# A minibinder against salmon prostamide/prostaglandin F synthase

The starting design was an 87-residue minibinder that set its first helix and third strand against prostamide/prostaglandin F synthase from Salmo salar.

Target sequence: MAKIELKPVGTNLLKSVSGESVELQSLWRDKPVVLFFLRRFGCQVCRWTAAEISKLEPDLTAHGIALVGIGPEETGLKEFKEGGFFKGDLYIDEKKQCYKDLGFKRYTALSVVPAALGKKIREVTTKAKAQGIQGNFTGDLLQSGGMLIVAKGGEKVLLHFVQDSPGDYVPLEDISKALDISANVQAGERPQCNDDVCTR

Starting binder sequence: MRIAVEGYIDEEGDLIVRFYLEDEPNRPSPAPVDDYYPLEEYVKMFRYIAREYLKEMGVPVDEKVVEEAVKEFRAKARAYLRWKASQ

The predicted pose of the binder on its target:
């Protein structure tokens, strides 16, 4: 995993939902920020992940932390907003320069389908279906995403997650841990694990 | 130039469509189909991936070649979805 220098990536321009240009670094000027980089707005897995992350929104707000989603293209933005999948502010990285600078992968036609058949993505799509979350195949099917959490003022990177496969995501507890906050969100029952044994 | 389109059912019960340039049969690309989305969504996916495949193989994206492959894909995906619905 390459180390991230915030100044170069921070100067990249994003487009707000109203069409205004802003620098990425403006998003952490006055508060810490959780930046969720979507693969695309029509992605079922991304919609599920966005809804999961949004469970933290009350706790993030209570701690003065911004929640932001960034998409790689405007395609599907309207439908994504209307579906209510994400509680944070949304921006577009039209040039995908933040994606490149942060090391988010770009699949090839030869590689994208084996990754999409993985066990992890099937687990997430099963959960998404159970919650009535739908997707589509509109937009750039080859872009991957990730997450960046930045301290106030850009003082340091608290988390840099590069999605390895389409079903990868950051568990809510890891987000809370990176921010050093207590989360009151219950993400459903999780397996209890000690050393070598996991139970319900 | 032509894109060959072949299909088989994988261990999960999904249709896997293998496609490749006839001149490069050792470099196939798969396209999965299950029964979650409507037929035309899978067609949209296949068309996108087929166009990208031609670029990656270093050949011009000829829309006639793509649409002939799409026609074969649609036929296979439709047959699969009918078969799956009869289960």
């Amino acid at each position: 995993m390459a180390k991230i220098e915030l100044k170069p990536v921070g100067t990249n321009l994003l487009k707000s939902v109203s069409g205004e240009s802003v620098e990425l670094q403006s998003l952490w000027r006055d508060k810490p920020v959780v930046l969720f980089f979507l693969r695309r707005f029509g992605c079922q897995v991304c919609r599920w992940t966005a809804a999961e992350i949004s469970k933290l929104e009350p706790d993030l707000t209570a701690h003065g932390i911004a929640l932001v989603g960034i998409g790689p293209e405007e395609t599907g933005l309207k439908e994504f907003k209307e579906g209510g999948f994400f509680k944070g502010d949304l921006y577009i990285d039209e040039k995908k320069q933040c994606y490149k600078d942060l090391g988010f992968k770009r699949y090839t036609a030869l590689s994208v389908v084996p990754a999409a058949l993985g066990k992890k993505i099937r687990e997430v799509t099963t959960k998404a279906k159970a919650q009535g979350i739908q997707g589509n195949f509109t937009g750039d099917l080859l872009q991957s995403g990730g997450m960046l959490i930045v301290a106030k003022g850009g003082e340091k990177v608290l988390l840099h997650f590069v999605q390895d496969s389409p079903g990868d995501y950051v568990p809510l507890e890891d987000i809370s841990k990176a921010l050093d906050i207590s989360a009151n969100v219950q993400a459903g029952e999780r397996p209890q694990c000690n050393d070598d044994v996991c139970t319900r | 130039m032509r894109i060959a389109v072949e299909g088989y059912i994988d261990e999960e019960g999904d249709l896997i469509v293998r496609f490749y340039l006839e001149d490069e049969p050792n470099r196939p690309s798969p396209a999965p189909v299950d029964d979650y989305y409507p037929l035309e969504e899978y067609v949209k996916m296949f068309r996108y991936i087929a166009r990208e495949y031609l670029k990656e193989m270093g050949v011009p994206v000829d829309e006639k070649v793509v649409e002939e492959a799409v026609k074969e894909f649609r036929a296979k995906a439709r047959a699969y979805l009918r078969w799956k619905a009869s289960q």

All structures and outcomes described here came from a structural model, so they are plausible predictions that no experiment has checked.

The binder's first helix lay across two target loops. Binder E41, Y42, K44, M45, Y48 and E52, with Y37 just ahead of the helix, covered the target loop from G135 to L142, several of them crowding around target F137. Binder I49, Y53 and E56 met the other loop, at target T108 to L110.

On the third strand, binder S29 hydrogen-bonded to the backbone of target A109, while binder P30 and P32 leaned on target V113. Elsewhere, binder Y36 reached target Q44, K129 and I133, and binder E12 and D14 met target R122.

## The third strand and the start of the helix

The first design carried S29E, replacing the serine bonded to the backbone of target A109. It scored above the start and became the baseline. The glutamate found no lasting partner, but the contacts around it shifted: binder F19 and P28 settled on target L110, and binder A31 took over target V113 from the prolines on either side of it. Any benefit probably came from that rearrangement.

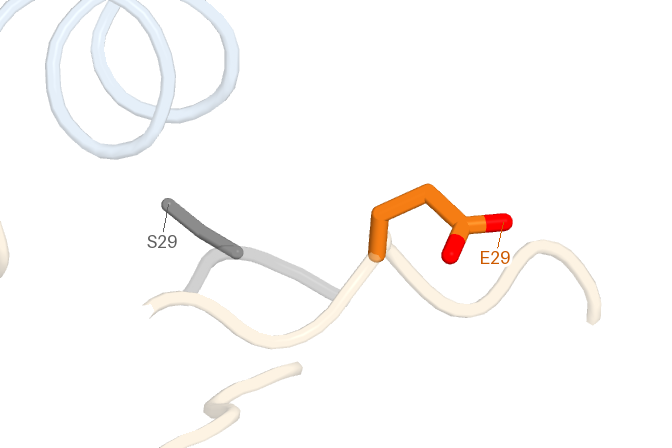
S29E, with the old binder laid onto the new pose, the old side chain gray and the new one orange; target residues, blue in the close-ups, were too distant to draw here. These views use one predicted model apiece and draw its polar contacts as dashes; some don't hold up in repeat predictions, and the text doesn't count them.

K44R changed a helix lysine that lay against target F137 and hydrogen-bonded to target T138. The modelled interface deteriorated, and the baseline stayed as it was. Arginine kept the contact with F137 but lost the bond to T138. Its broader charged group may have fitted less well in this pose, and a new salt bridge from binder D34 to target K129 evidently did not compensate.

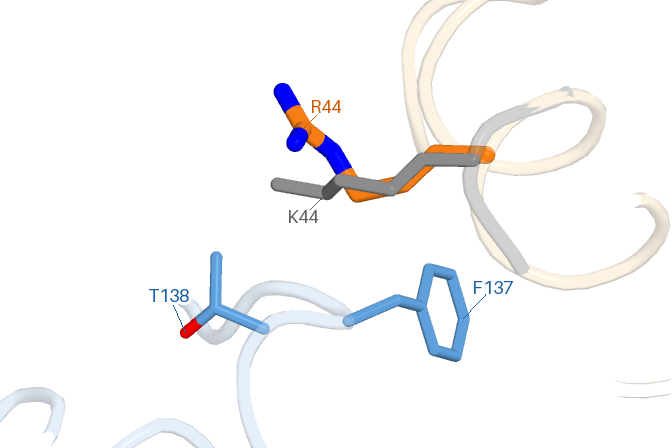
K44R beside target F137 and T138.

Next came E29S+Y36N+K44R. In the baseline, binder E29 had no steady partner, Y36 rested on target K129, and K44 held target F137 and T138. This design scored above the baseline, and all three mutations were carried forward.

The restored serine regained its bond to the backbone of target A109. Binder N36 stayed against target K129 and hydrogen-bonded to target Q44, a natural pairing of two amides, while binder R44 now lay against both F137 and T138 of the target. It was tempting to credit Y36N, since the earlier comparisons had gone against both serine at 29 and arginine at 44. It was never tried alone, however, so the gain could only be assigned to the combination.

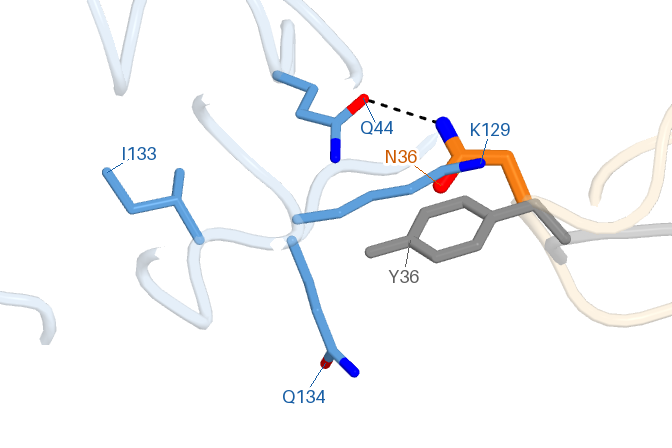
Y36N with target Q44, K129, I133 and Q134.

## The middle of the helix and the nearby strand

Y48F removed the hydroxyl from a binder tyrosine that covered target D140, L141 and L142 and hydrogen-bonded to D140 and the backbone of L141. The modelled interface improved slightly, and the mutation was kept. Phenylalanine covered the same three residues without the hydrogen bonds. Nearby, binder I49 reached target L142, and binder E52 formed a salt bridge with target R106. The ring seemed to be the useful part, perhaps because an interfacial hydrogen bond often does little more than replace one made to water.

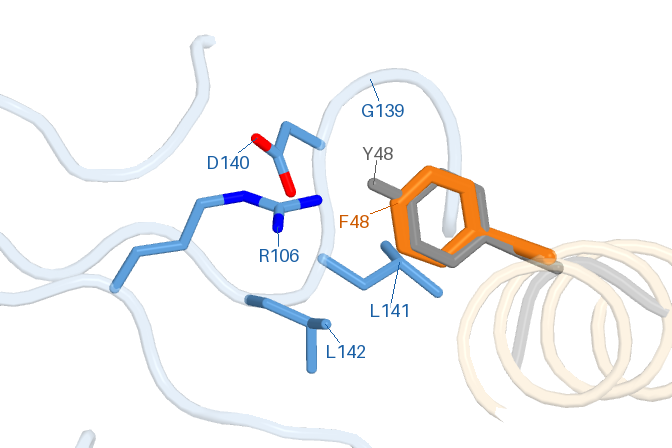
Y48F among target R106, G139, D140, L141 and L142.

On the third strand, P30I replaced a proline that by now only grazed target A109. This design scored slightly above the baseline and took its place. Binder I30 and P32 both rested on target A115, and binder D10 formed a salt bridge with target K119, although binder N36 left target K129. A branched hydrophobic side chain was a reasonable match for this nonpolar patch, but the small gain could equally have come from freeing the strand of a proline.

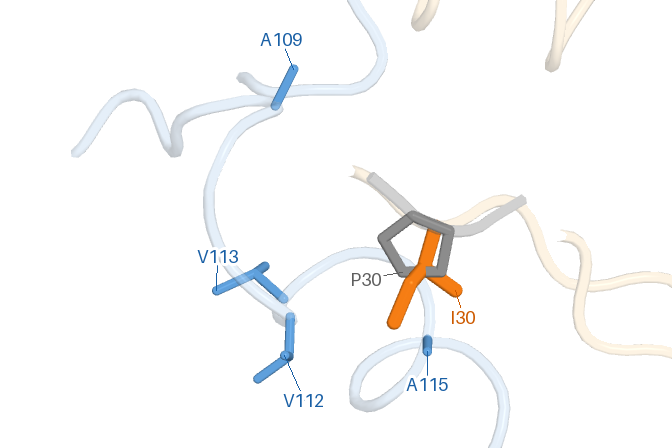
P30I near target A109, V112, V113 and A115.

Back on the helix, E52V replaced the glutamate that paired with target R106 and lay against target L142. The mutation was expected to hurt and was dropped. Valine touched target A109 but made neither of the old contacts. The likely cost was the salt bridge, since a short, neutral side chain had neither the reach nor the charge for it. Valine's poor fit to helices may have added to the penalty.

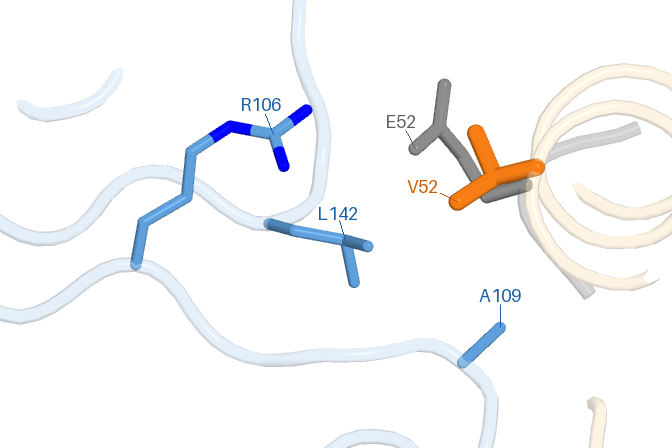
E52V with target R106, A109 and L142.

## The sheet and an adjoining loop

D14F put an aromatic ring on the second strand, where the aspartate had formed a salt bridge with target R122. The design scored below the baseline, so the aspartate stayed. Binder F14 leaned on target L117, binder I30 and P32 moved from target A115 to V113, and binder D10 let go of target K119. The added hydrophobic contact apparently could not replace an acid facing the arginine.

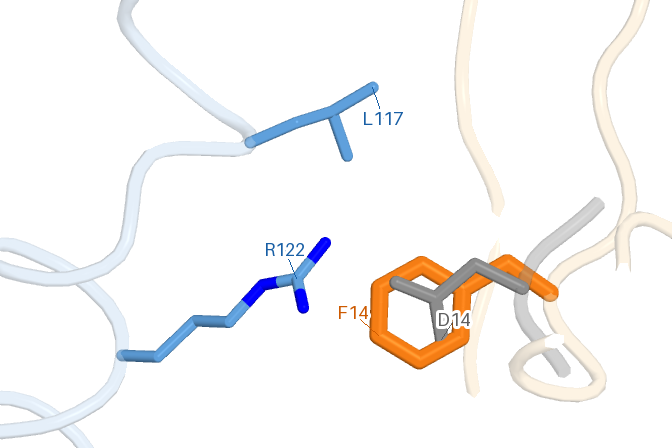
D14F with target L117 and R122.

P28S altered a loop proline that only brushed target A109 and L110. The modelled interface was essentially as good as before, and the mutation was not kept. Serine made the same glancing contacts, which suggested that little depended on this side chain.

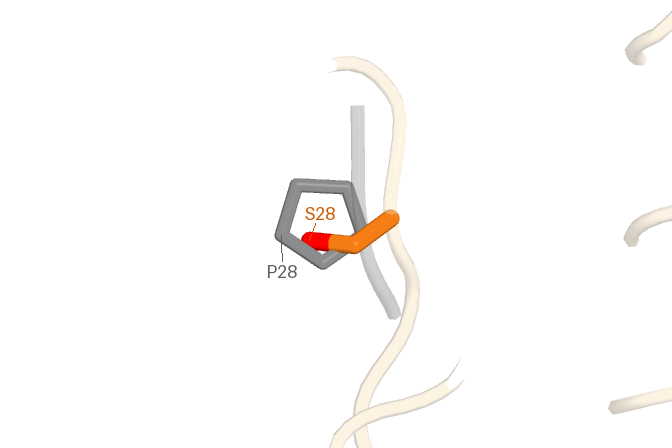
P28S, with no target residue close enough to be drawn.

With I30E, a charged residue replaced the isoleucine resting on target A115. The design scored about level with the baseline, which retained isoleucine. The glutamate lay against target V113, as did binder P32, and the salt bridge from binder D10 to target K119 disappeared. Glutamate's methylene groups may have supplied enough nonpolar contact. In any case, position 30 did not appear to need a strictly hydrophobic residue.

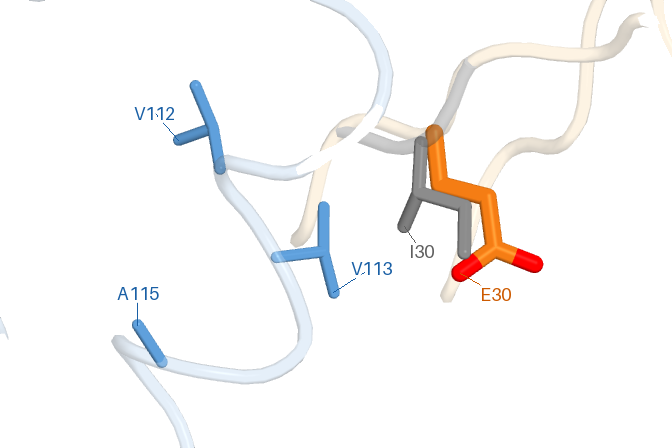
I30E near target V112, V113 and A115.

## Around target F137 and its loop

E41S shortened a helix glutamate that lay along target N136 and hydrogen-bonded to the backbone of target F137. The modelled interface deteriorated sharply, and the mutation was discarded. Serine still touched F137, but the backbone bond and the N136 contact were gone, probably because it was too short to make them. A bond to the target's main chain demands fairly exact geometry, so this one may have helped hold the helix in register with the loop.

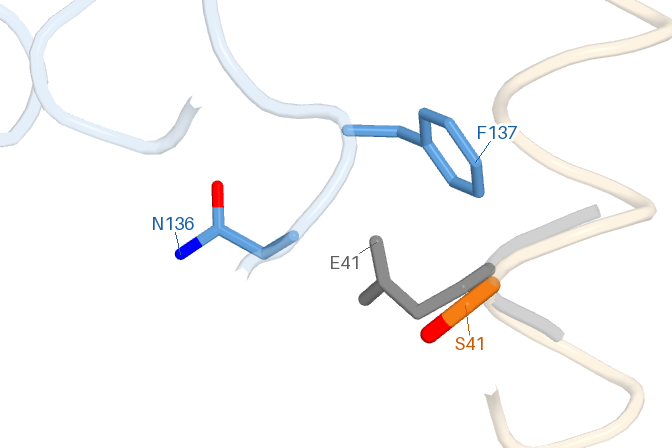
E41S beside target N136 and F137.

P32W placed a large ring on the third strand, where the proline had touched target A115. It was expected to make little difference and was not carried forward. Tryptophan spread over target V113, A116, L117 and F137, but binder Y42 lost its own contact with F137. The gains and losses may have cancelled, leaving no advantage from the larger footprint.

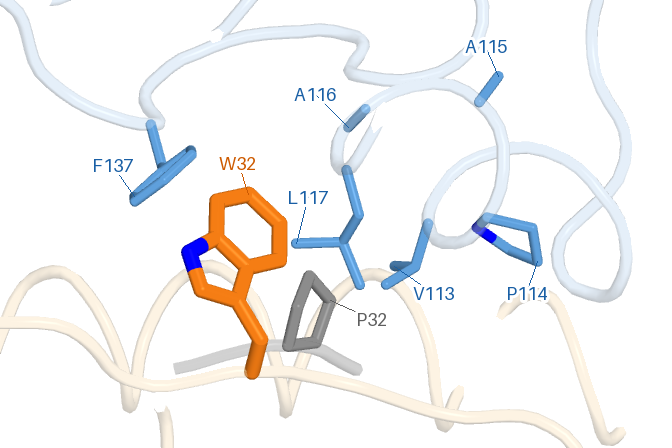
P32W among target V113, P114, A115, A116, L117 and F137.

F48Y returned the hydroxyl to the binder ring covering target D140, L141 and L142. This design scored about the same as the baseline, and phenylalanine remained. Tyrosine covered the same residues and regained the hydrogen bond to D140. Together with the slight gain from the opposite mutation, this suggested that the two rings were nearly interchangeable and that the bond added little.

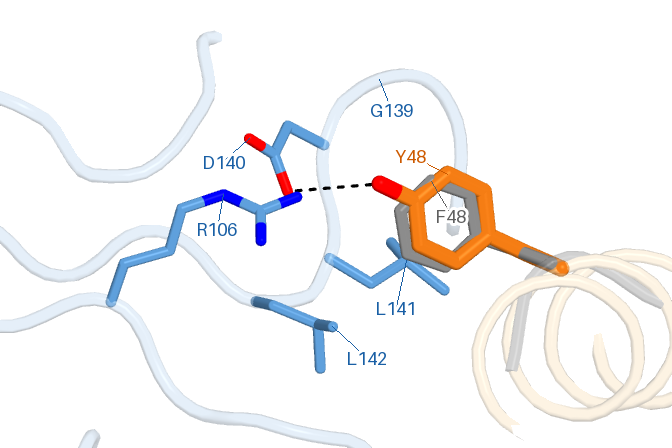
F48Y with target R106, G139, D140, L141 and L142.

## The periphery and the helix face

E6F changed a glutamate on the first strand that had no persistent contact with the target. The modelled interface neither improved nor deteriorated appreciably, so the baseline stood. Phenylalanine did not engage the target either, which probably explained the indifference, although some contacts shifted around target V113 and L117.

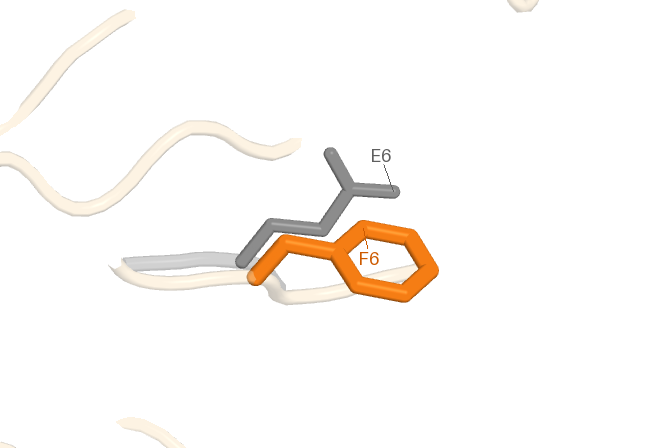
E6F, with no target residue near enough to be shown.

R44Y exchanged the helix arginine lying against target F137 and T138 for an aromatic residue. It scored far below the baseline and was rejected. Tyrosine touched the same two residues, so the contacts did not explain the drop. The link from binder D10 to target K119 and the strand's contacts with target A115 were lost, but they had also vanished in designs that scored level. One possibility was that the site preferred a flexible, positively charged side chain, with target D140 a little further along the loop.

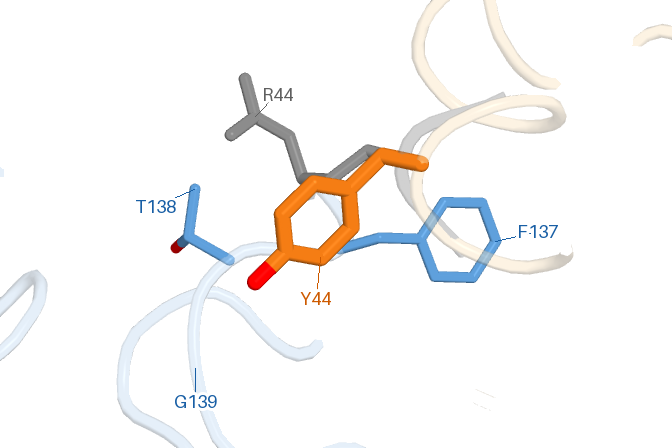
R44Y beside target F137, T138 and G139.

P28L put a larger hydrophobic residue in place of the loop proline that skimmed target A109 and L110. No real change was expected from it, and proline was retained. Leucine only grazed L110, while binder R27 came to rest on that same target residue. As with serine, the side chain at position 28 seemed too peripheral to matter.

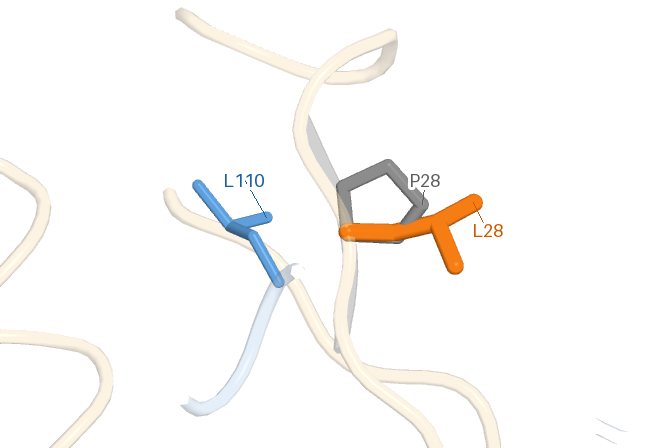
P28L near target L110.

## The interface as a whole

The best design overall was the baseline established by P30I, which differed from the start by P30I+Y36N+K44R+Y48F. It scored far above the starting design, and its interface was predicted with confidence.

Final binder sequence: MRIAVEGYIDEEGDLIVRFYLEDEPNRPSIAPVDDNYPLEEYVRMFRFIAREYLKEMGVPVDEKVVEEAVKEFRAKARAYLRWKASQ

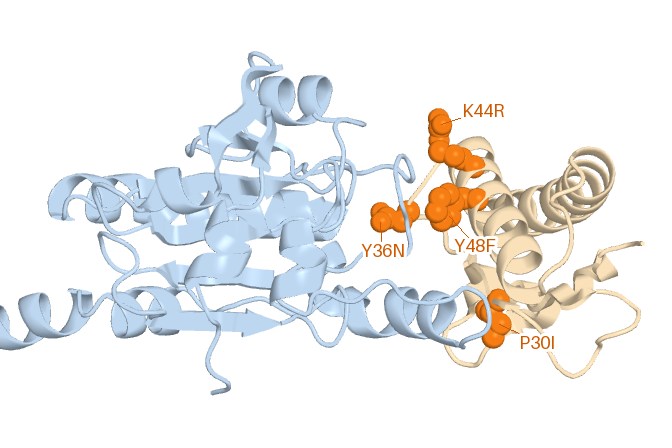
The whole final complex, with the target pale blue, the binder pale orange and the side chains that differ from the start as orange spheres.

The predictions favored a binder whose helix closely followed the target loop from G135 to L142. The strongest preferences were for glutamate at binder position 41, long enough to reach the backbone of target F137, and for a long, basic residue at 44, where arginine scored below lysine alone but was accepted in combination. Either phenylalanine or tyrosine served at 48. Binder Y37, Y42 and M45 around target F137, and Y53, E56 and M57 around target L110, completed this face, although none was tested by mutation.

The predictions also favored acids opposite the target's arginines, with binder D14 facing R122 and binder E52 facing R106. Asparagine at binder position 36 offered a polar partner to target Q44, though its support came only from a combined design. Binder positions 6, 28, 30 and 32 tolerated quite different side chains, with a slight preference for isoleucine over proline at 30. The changes to avoid, on this modelled evidence, were shortening binder E41, putting an aromatic ring at 44, and trading the salt bridge at 14 or 52 for a hydrophobic contact.